The target is the SH2 domain of transcription elongation factor SPT6 from Debaryomyces hansenii.

Target sequence: PLFHNFSYKQAEEFLAPQAVGDCVLRPSSKGPNYLTVTWKVSNNLFQHLSIQENTQGMGKEYIVEHKKYADLDQLIFQHVQAIAKHVDEMCRHPK

Starting minibinder: SERERIRRELEAAMRELVEAARRGDPAAARAALERVEALAPRLGMEIDVYRFHSEDPDGPALLKLFPELGRVVQVRADGTIRVFAPRLQ

This is the structural model for those sequences.
């Protein structure tokens, strides 16, 4: 996902016409060492995930739920995209 | 049978959850959700829970997925509950 300088409200407005499961990276109100992922769960339903970003030598590490990642894409996959896929499967195979 | 009775009670609790969430009654929605969570495992249904931390005004949130019921429930720290029911469209 791309980074946008959005508030939480702007992120939701940006994602509202987008596909379910889409997400955007944005600044966090916690300060410059944090990022937020905003994720469209369904029409009119959004989630926001705070990610701590630390500089470690020449690279970066990302922390969410006490787990550390060197790769932000992997973090987003496990905490957003895998869940979005699960929700999408529910939509395709109702019980 | 007992299984059919539990299923009827579960379906009624889920309907009440959806209605209470729609009208903005968090106490009723929370009570209905508790009943759903008590009943669904008795029918062998899975409940998948994902936690999100955020400092936005919505606060931290949980997503509770009920695949066998086709429902996604968002529970926010301020007590707000929202329900998504994708296959009723």
């Amino acid at each position: 996902p791309l980074f946008h300088n959005f508030s939480y409200k702007q992120a939701e407005e940006f994602l509202a016409p987008q596909a379910v499961g889409d997400c955007v990276l944005r600044p966090s109100s916690k300060g410059p060492n944090y990022l937020t992922v905003t994720w469209k769960v369904s029409n009119n339903l959004f989630q926001h995930l705070s990610i701590q970003e630390n500089t470690q030598g020449m690279g970066k590490e990302y922390i969410v739920e006490h787990k550390k990642y060197a790769d932000l894409d992997q973090l987003i996959f496990q905490h957003v995209q895998a869940i979005a896929k699960h929700v999408d499967e529910m939509c395709r195979h109702p019980k | 049978s007992e299984r059919e009775r539990i299923r009827r009670e579960l379906e009624a609790a889920m309907r009440e959850l959806v209605e209470a969430a729609r009208r903005g009654d968090p106490a009723a929605a929370r009570a209905a959700l508790e009943r759903v969570e008590a009943l669904a495992p008795r029918l062998g249904m899975e409940i998948d829970v994902y936690r999100f931390h955020s400092e936005d005004p919505d606060g931290p949130a949980l997503l509770k997925l009920f695949p066998e019921l086709g429902r996604v429930v968002q529970v926010r720290a301020d007590g707000t509950i929202r329900v998504f029911a994708p296959r009723l469209q």

None of these binders has been made or tested; all structures and binding effects are predictions.

## Variant 1

Q: Where does a binder carrying Ser54Thr and Leu63Phe stand relative to the starting design, the first reference?

A: Behind it in predicted binding. The mutations add a methyl group in a binder loop and an aromatic ring on strand 2. Neither design settles into a reliable position on the target, so contacts cannot explain the drop.

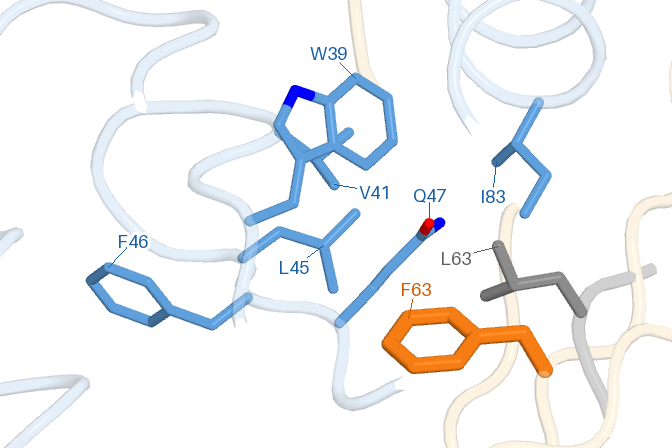
Leu63Phe, with the old side chain gray and the new one orange, and target residues including Trp39, Val41 and Gln47 in blue. These views use one predicted model apiece and draw its polar contacts as dashes; the text goes by what most predictions agree on, which may be fewer bonds.

## Variant 2

Q: Would Phe52Val with Arg87Ile likely compromise the binder's hold on the target?

A: Yes, the hold is predicted to weaken. Strand 1 loses an aromatic ring and a loop loses a positive charge. The binder's placement remains uncertain, and neither mutation can be blamed individually.

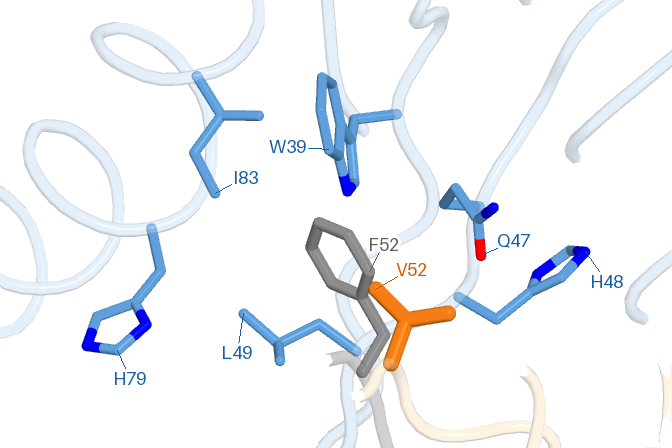
Phe52Val, shown with target residues including Trp39, Gln47 and Leu49.

## Variant 3

Q: Does Phe84Lys push the binder's affinity up or down?

A: Down, by prediction. A flexible, charged side chain replaces a hydrophobic ring on strand 4, but without a dependable model of the complex the cause stays open. The starting design remains the reference.

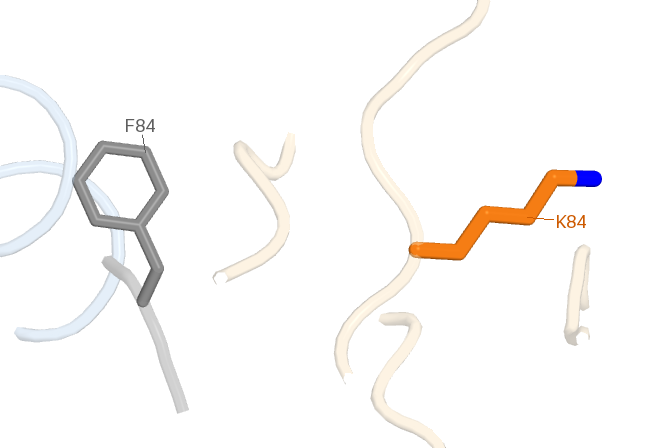
Phe84Lys, with the old binder laid onto the new pose and no target residue near enough to draw.

## Variant 4

Q: True or false: Glu55Asp would boost the binder's affinity.

A: True; predicted affinity rises sharply, and this variant becomes the reference. The binder now takes a well-defined position. Its loop residue Asp55 hydrogen-bonds to target Ser28, Ser29, Thr36 and Ser50 and rests against target Lys30. It also bonds to the backbone of Ser29, while its own backbone bonds to Ser50. Aspartate keeps glutamate's charge but is one methylene shorter, which probably lets the carboxylate fit among these hydroxyl groups.

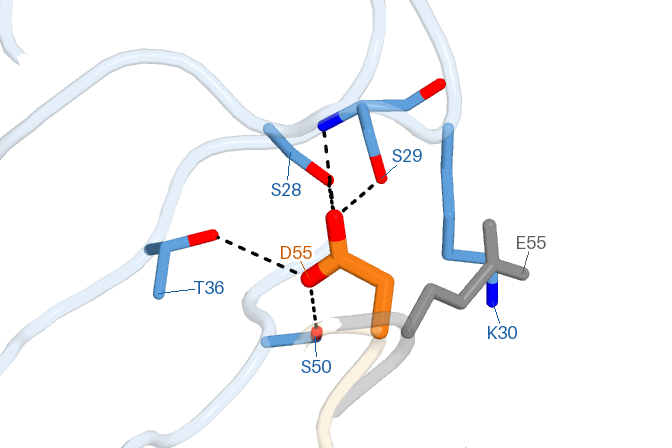
Glu55Asp among target Ser28, Ser29, Lys30, Thr36 and Ser50.

## Variant 5

Q: Gain, loss or no change from Asp55Ser?

A: A large predicted loss. The binder no longer has a clear placement on the target. Serine can form hydrogen bonds, but its single neutral hydroxyl seems unable to replace the network around the carboxylate. Since glutamate also fares poorly, the site appears to need both the charge and the length of aspartate.

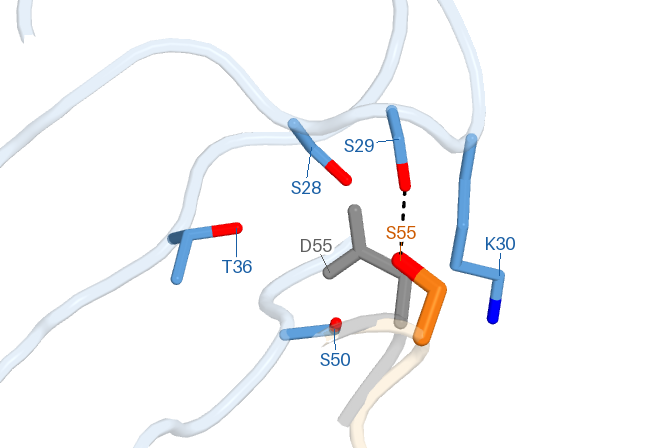
Asp55Ser, shown with target Ser28, Ser29, Lys30, Thr36 and Ser50.

## Variant 6

Q: Where does the Tyr50Lys variant stand relative to the reference?

A: Far behind in predicted binding. On binder strand 1, Tyr50 lies against target Ile83 and hydrogen-bonds to target His86, both helix residues. With lysine, the arrangement of the complex becomes uncertain. A slender, charged chain is probably a poor substitute for a broad ring over the hydrophobic isoleucine.

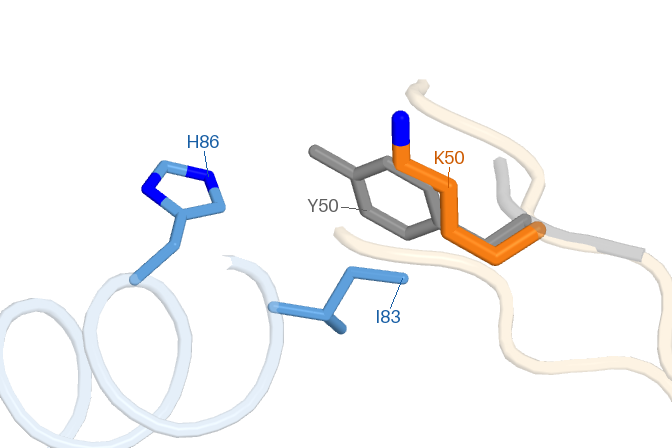
Tyr50Lys, shown with target Ile83 and His86.

## Variant 7

Q: Would Arg71Met likely compromise the binder's hold?

A: Unlikely; the hold is predicted to tighten, and the mutation is carried forward. Both side chains, on strand 3, only graze target Met90. Elsewhere, binder Pro57 meets target His48, and binder Pro67 forms a backbone hydrogen bond with target Lys95. Hydrogen bonds are lost from binder His53 to target Glu65, and from binder Asp55 to target Ser28 and the Ser29 backbone. An uncharged neighbour may suit Met90, but these mixed changes do not clearly explain the gain.

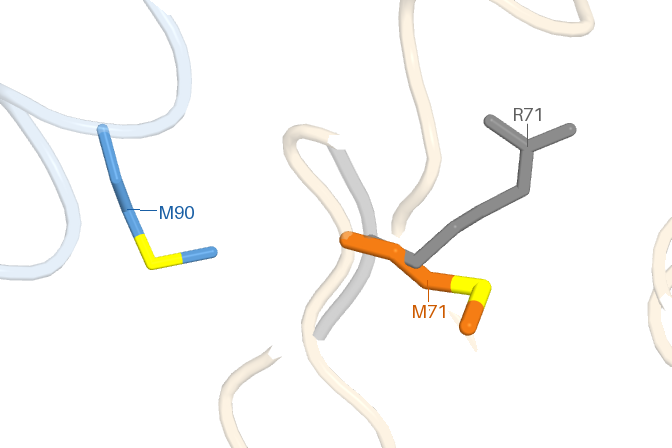
Arg71Met near target Met90.

## Variant 8

Q: In your view, does Phe52Asn move affinity up or down?

A: Down, as modelled. On binder strand 1, Phe52 nestles against target Trp39, Gln47 and Leu49. Asparagine keeps the last two and hydrogen-bonds to the target backbone at His48 and Leu49, but loses Trp39. Binder Asp55 regains its lost bonds, while binder Asp48 loses one to target His86. The added polar contacts apparently cannot make up for the missing aromatic packing.

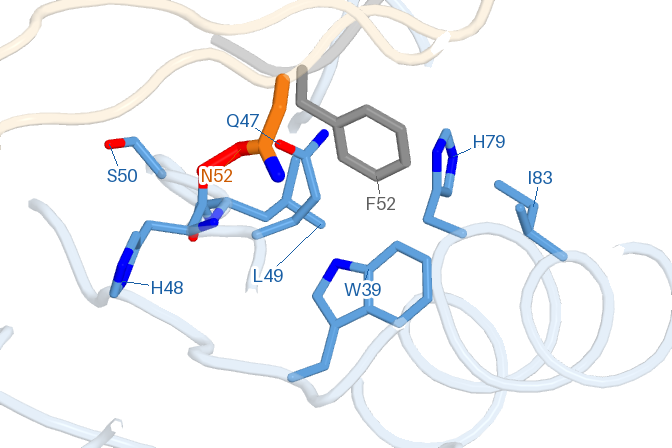
Phe52Asn with target residues including Trp39, Gln47, His48 and Leu49.

## Variant 9

Q: True or false: Arg87Met would raise affinity for the target.

A: False; computed affinity goes down. Either side chain in this binder loop leans on target Pro94, and binder His53 even recovers its hydrogen bond to target Glu65. The contacts leave the loss unexplained.

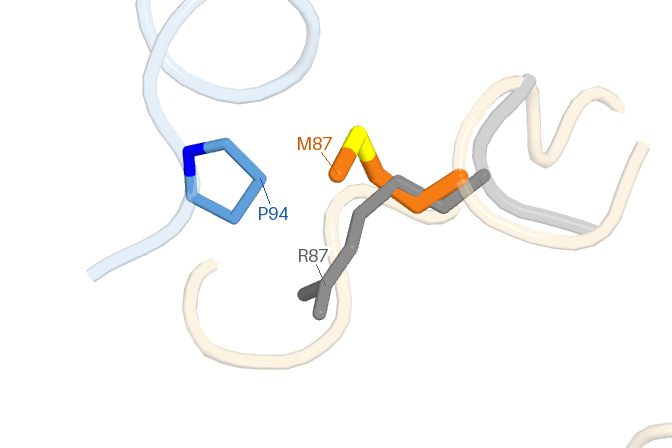
Arg87Met beside target Pro94.

## Variant 10

Q: Gain, loss or no change from Arg51Leu?

A: Essentially no change is predicted, so the reference keeps Arg51. Both side chains on strand 1 merely brush target Glu65, which may be why the positive charge is dispensable. A new contact between binder Pro67 and target Met90 brings no evident benefit.

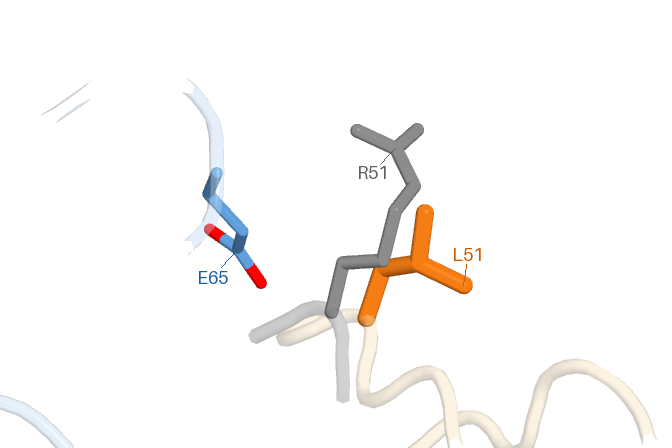
Arg51Leu near target Glu65.

## Variant 11

Q: How does a variant with Pro57Asp and Phe84His compare with the reference?

A: It is ahead in predicted binding, and both mutations join the reference. In the binder loop, Pro57 touches target Tyr8 and His48, whereas Asp57 has no lasting partner. On strand 4, His84 keeps phenylalanine's contact with target Ser42 but loses target Cys91.

The gains lie elsewhere: binder Glu46 forms a salt bridge with target Lys95, and binder His53 and Asp55 hydrogen-bond to target Glu65 and Ser28, respectively. The binder may be sitting more favorably overall, though neither mutation can take the credit alone.

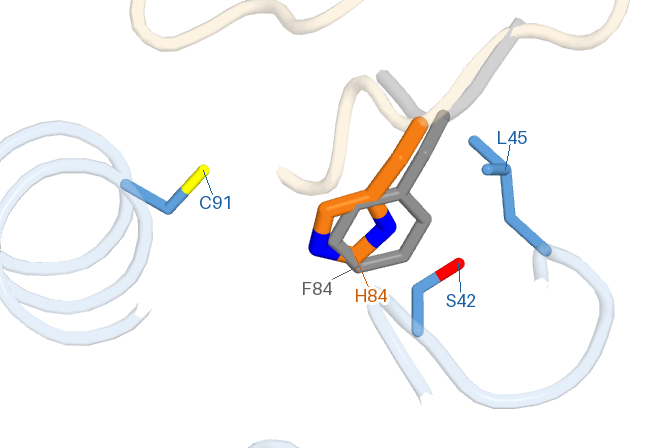
Phe84His with target Ser42, Leu45 and Cys91.

## Variant 12

Q: Would Glu46Asp together with Arg76Phe likely loosen the binder's hold?

A: Yes, a severe weakening is predicted. Binder loop position 46 loses its salt bridge to target Lys95. On strand 3, Arg76 has no persistent target contact, and Phe76 only skims target Tyr8. Packing also shifts elsewhere, with binder Pro86 leaving target Cys91 and binder Val72 meeting target Leu45. This pair alone cannot show which mutation does the damage.

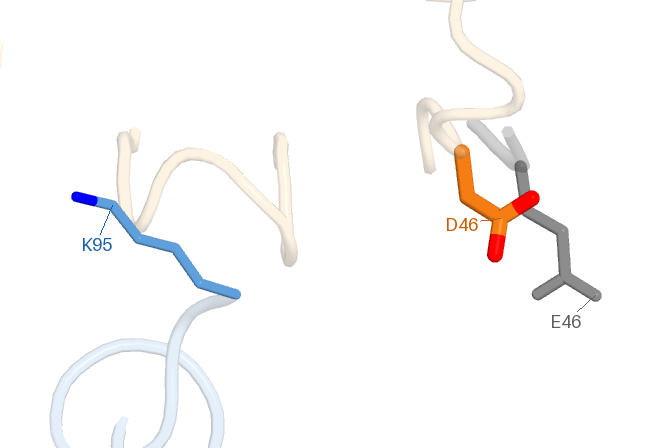
Glu46Asp, shown with target Lys95.

## Variant 13

Q: Do Phe52Tyr and Leu69Ala together push affinity up or down?

A: Down, according to the prediction. Binder Tyr52 preserves the ring's contacts with target Trp39, Gln47 and Leu49 and adds a hydrogen bond to the backbone of target His79. Binder loop position 69 hardly reaches target Pro94 with either side chain. However, binder His53 and Asp55 lose hydrogen bonds to target Glu65 and Ser50, respectively. Either the extra hydroxyl or the smaller loop residue could be disturbing the fit.

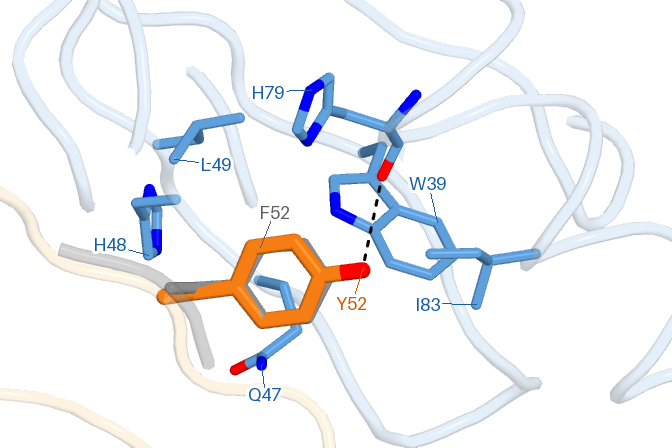
Phe52Tyr with target residues including Trp39, Gln47, Leu49 and His79.

## Variant 14

Q: True or false: Leu63Phe on its own would boost affinity.

A: False; predicted affinity falls steeply. On binder strand 2, Leu63 sits against target Trp39, while phenylalanine instead meets target Val41, Leu45 and Gln47. Binder His53, Ser54 and Asp55 each lose a contact, with target Glu65, His48 and Ser50, respectively. The larger ring probably cannot fit where leucine does and unsettles the loop at positions 53 to 55.

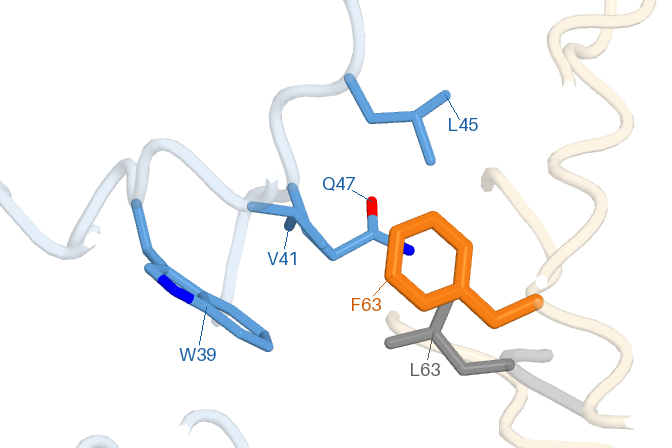
Leu63Phe with target Trp39, Val41, Leu45 and Gln47.

## Variant 15

Q: Gain, loss or no change from Ser54Asn?

A: A predicted loss. Like serine, Asn54 in the binder loop touches target His48, and it adds a hydrogen bond to target Ser50. Its neighbours each give one up, however: His53 with target Glu65, and Asp55 with target Ser29. A small residue here may leave those neighbours better placed.

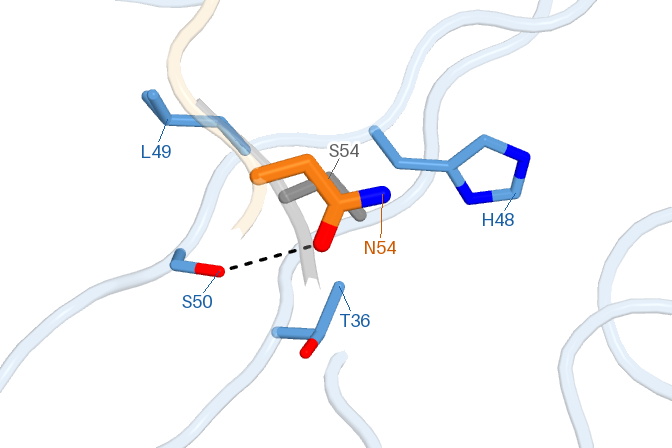
Ser54Asn with target Thr36, His48, Leu49 and Ser50.

## Variant 16

Q: Where does Arg51Lys leave the binder relative to the reference?

A: About level in predicted binding, and the reference is unchanged. Lysine keeps the positive charge and the same glancing contact with target Glu65. Together with the leucine variant, this suggests that the side chain at binder position 51 contributes little.

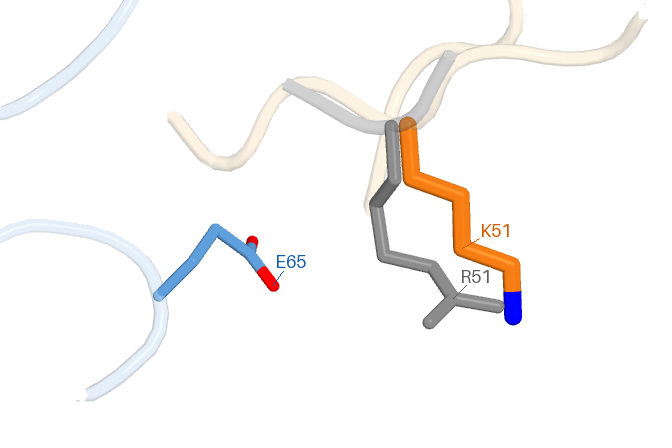
Arg51Lys near target Glu65.

## Variant 17

Q: Would Glu46Asp alone likely compromise the hold?

A: Unlikely; the hold is expected to stay about the same, and the reference keeps Glu46. The shorter acid still forms the salt bridge to target Lys95. The large loss in variant 12 therefore points to Arg76Phe, either by itself or in combination with Glu46Asp.

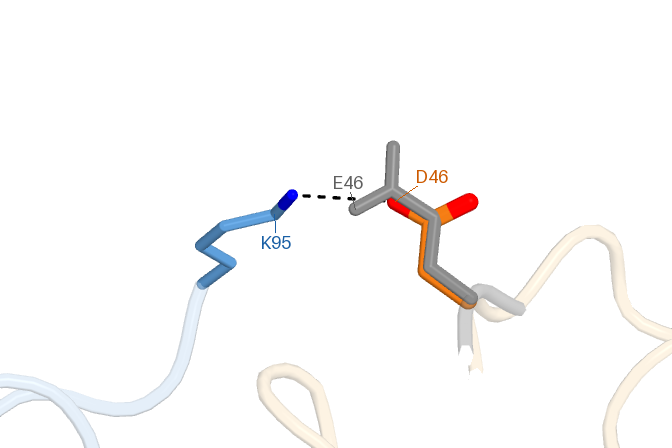
Glu46Asp beside target Lys95.

## What the target wants from a binder

The best design is variant 11, which carries Glu55Asp, Pro57Asp, Arg71Met and Phe84His and is predicted to bind far better than the start.

Final sequence: SERERIRRELEAAMRELVEAARRGDPAAARAALERVEALAPRLGMEIDVYRFHSDDDDGPALLKLFPELGMVVQVRADGTIRVHAPRLQ

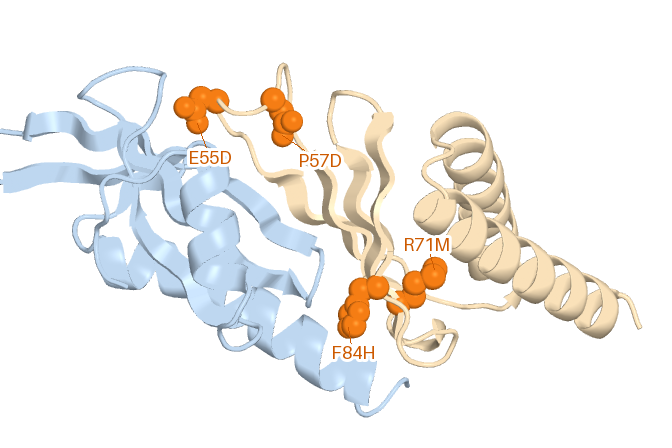
The whole final complex, with the target pale blue, the binder pale orange and the side chains that differ from the start as orange spheres.

Above all, the predictions favor aspartate at binder position 55, bonded to target Ser28, Ser29, Thr36 and Ser50. Beside it, they prefer a small serine at 54, and binder Asp56, never varied here, forms a salt bridge with target Arg26.

They also favor closely fitted packing from the binder's strands: tyrosine at 50 against target Ile83, and phenylalanine at 52 and leucine at 63 against target Trp39. Binder Leu65, also unvaried, extends this surface over target His86, Val87 and Met90. Elsewhere in the binder, methionine is preferred to arginine at 71, and arginine to methionine at 87, while Asp57 and His84 are supported only as a pair. Either acid serves at 46, opposite target Lys95, and 51 accepts arginine, lysine or leucine.

The predictions argue against glutamate or serine at binder position 55, lysine at 50 or 84, asparagine at 52 or 54, and phenylalanine at 63 and probably 76. An extra hydrogen bond is not enough to justify a mutation, since several variants gain one, lose contacts elsewhere and are predicted to bind less well.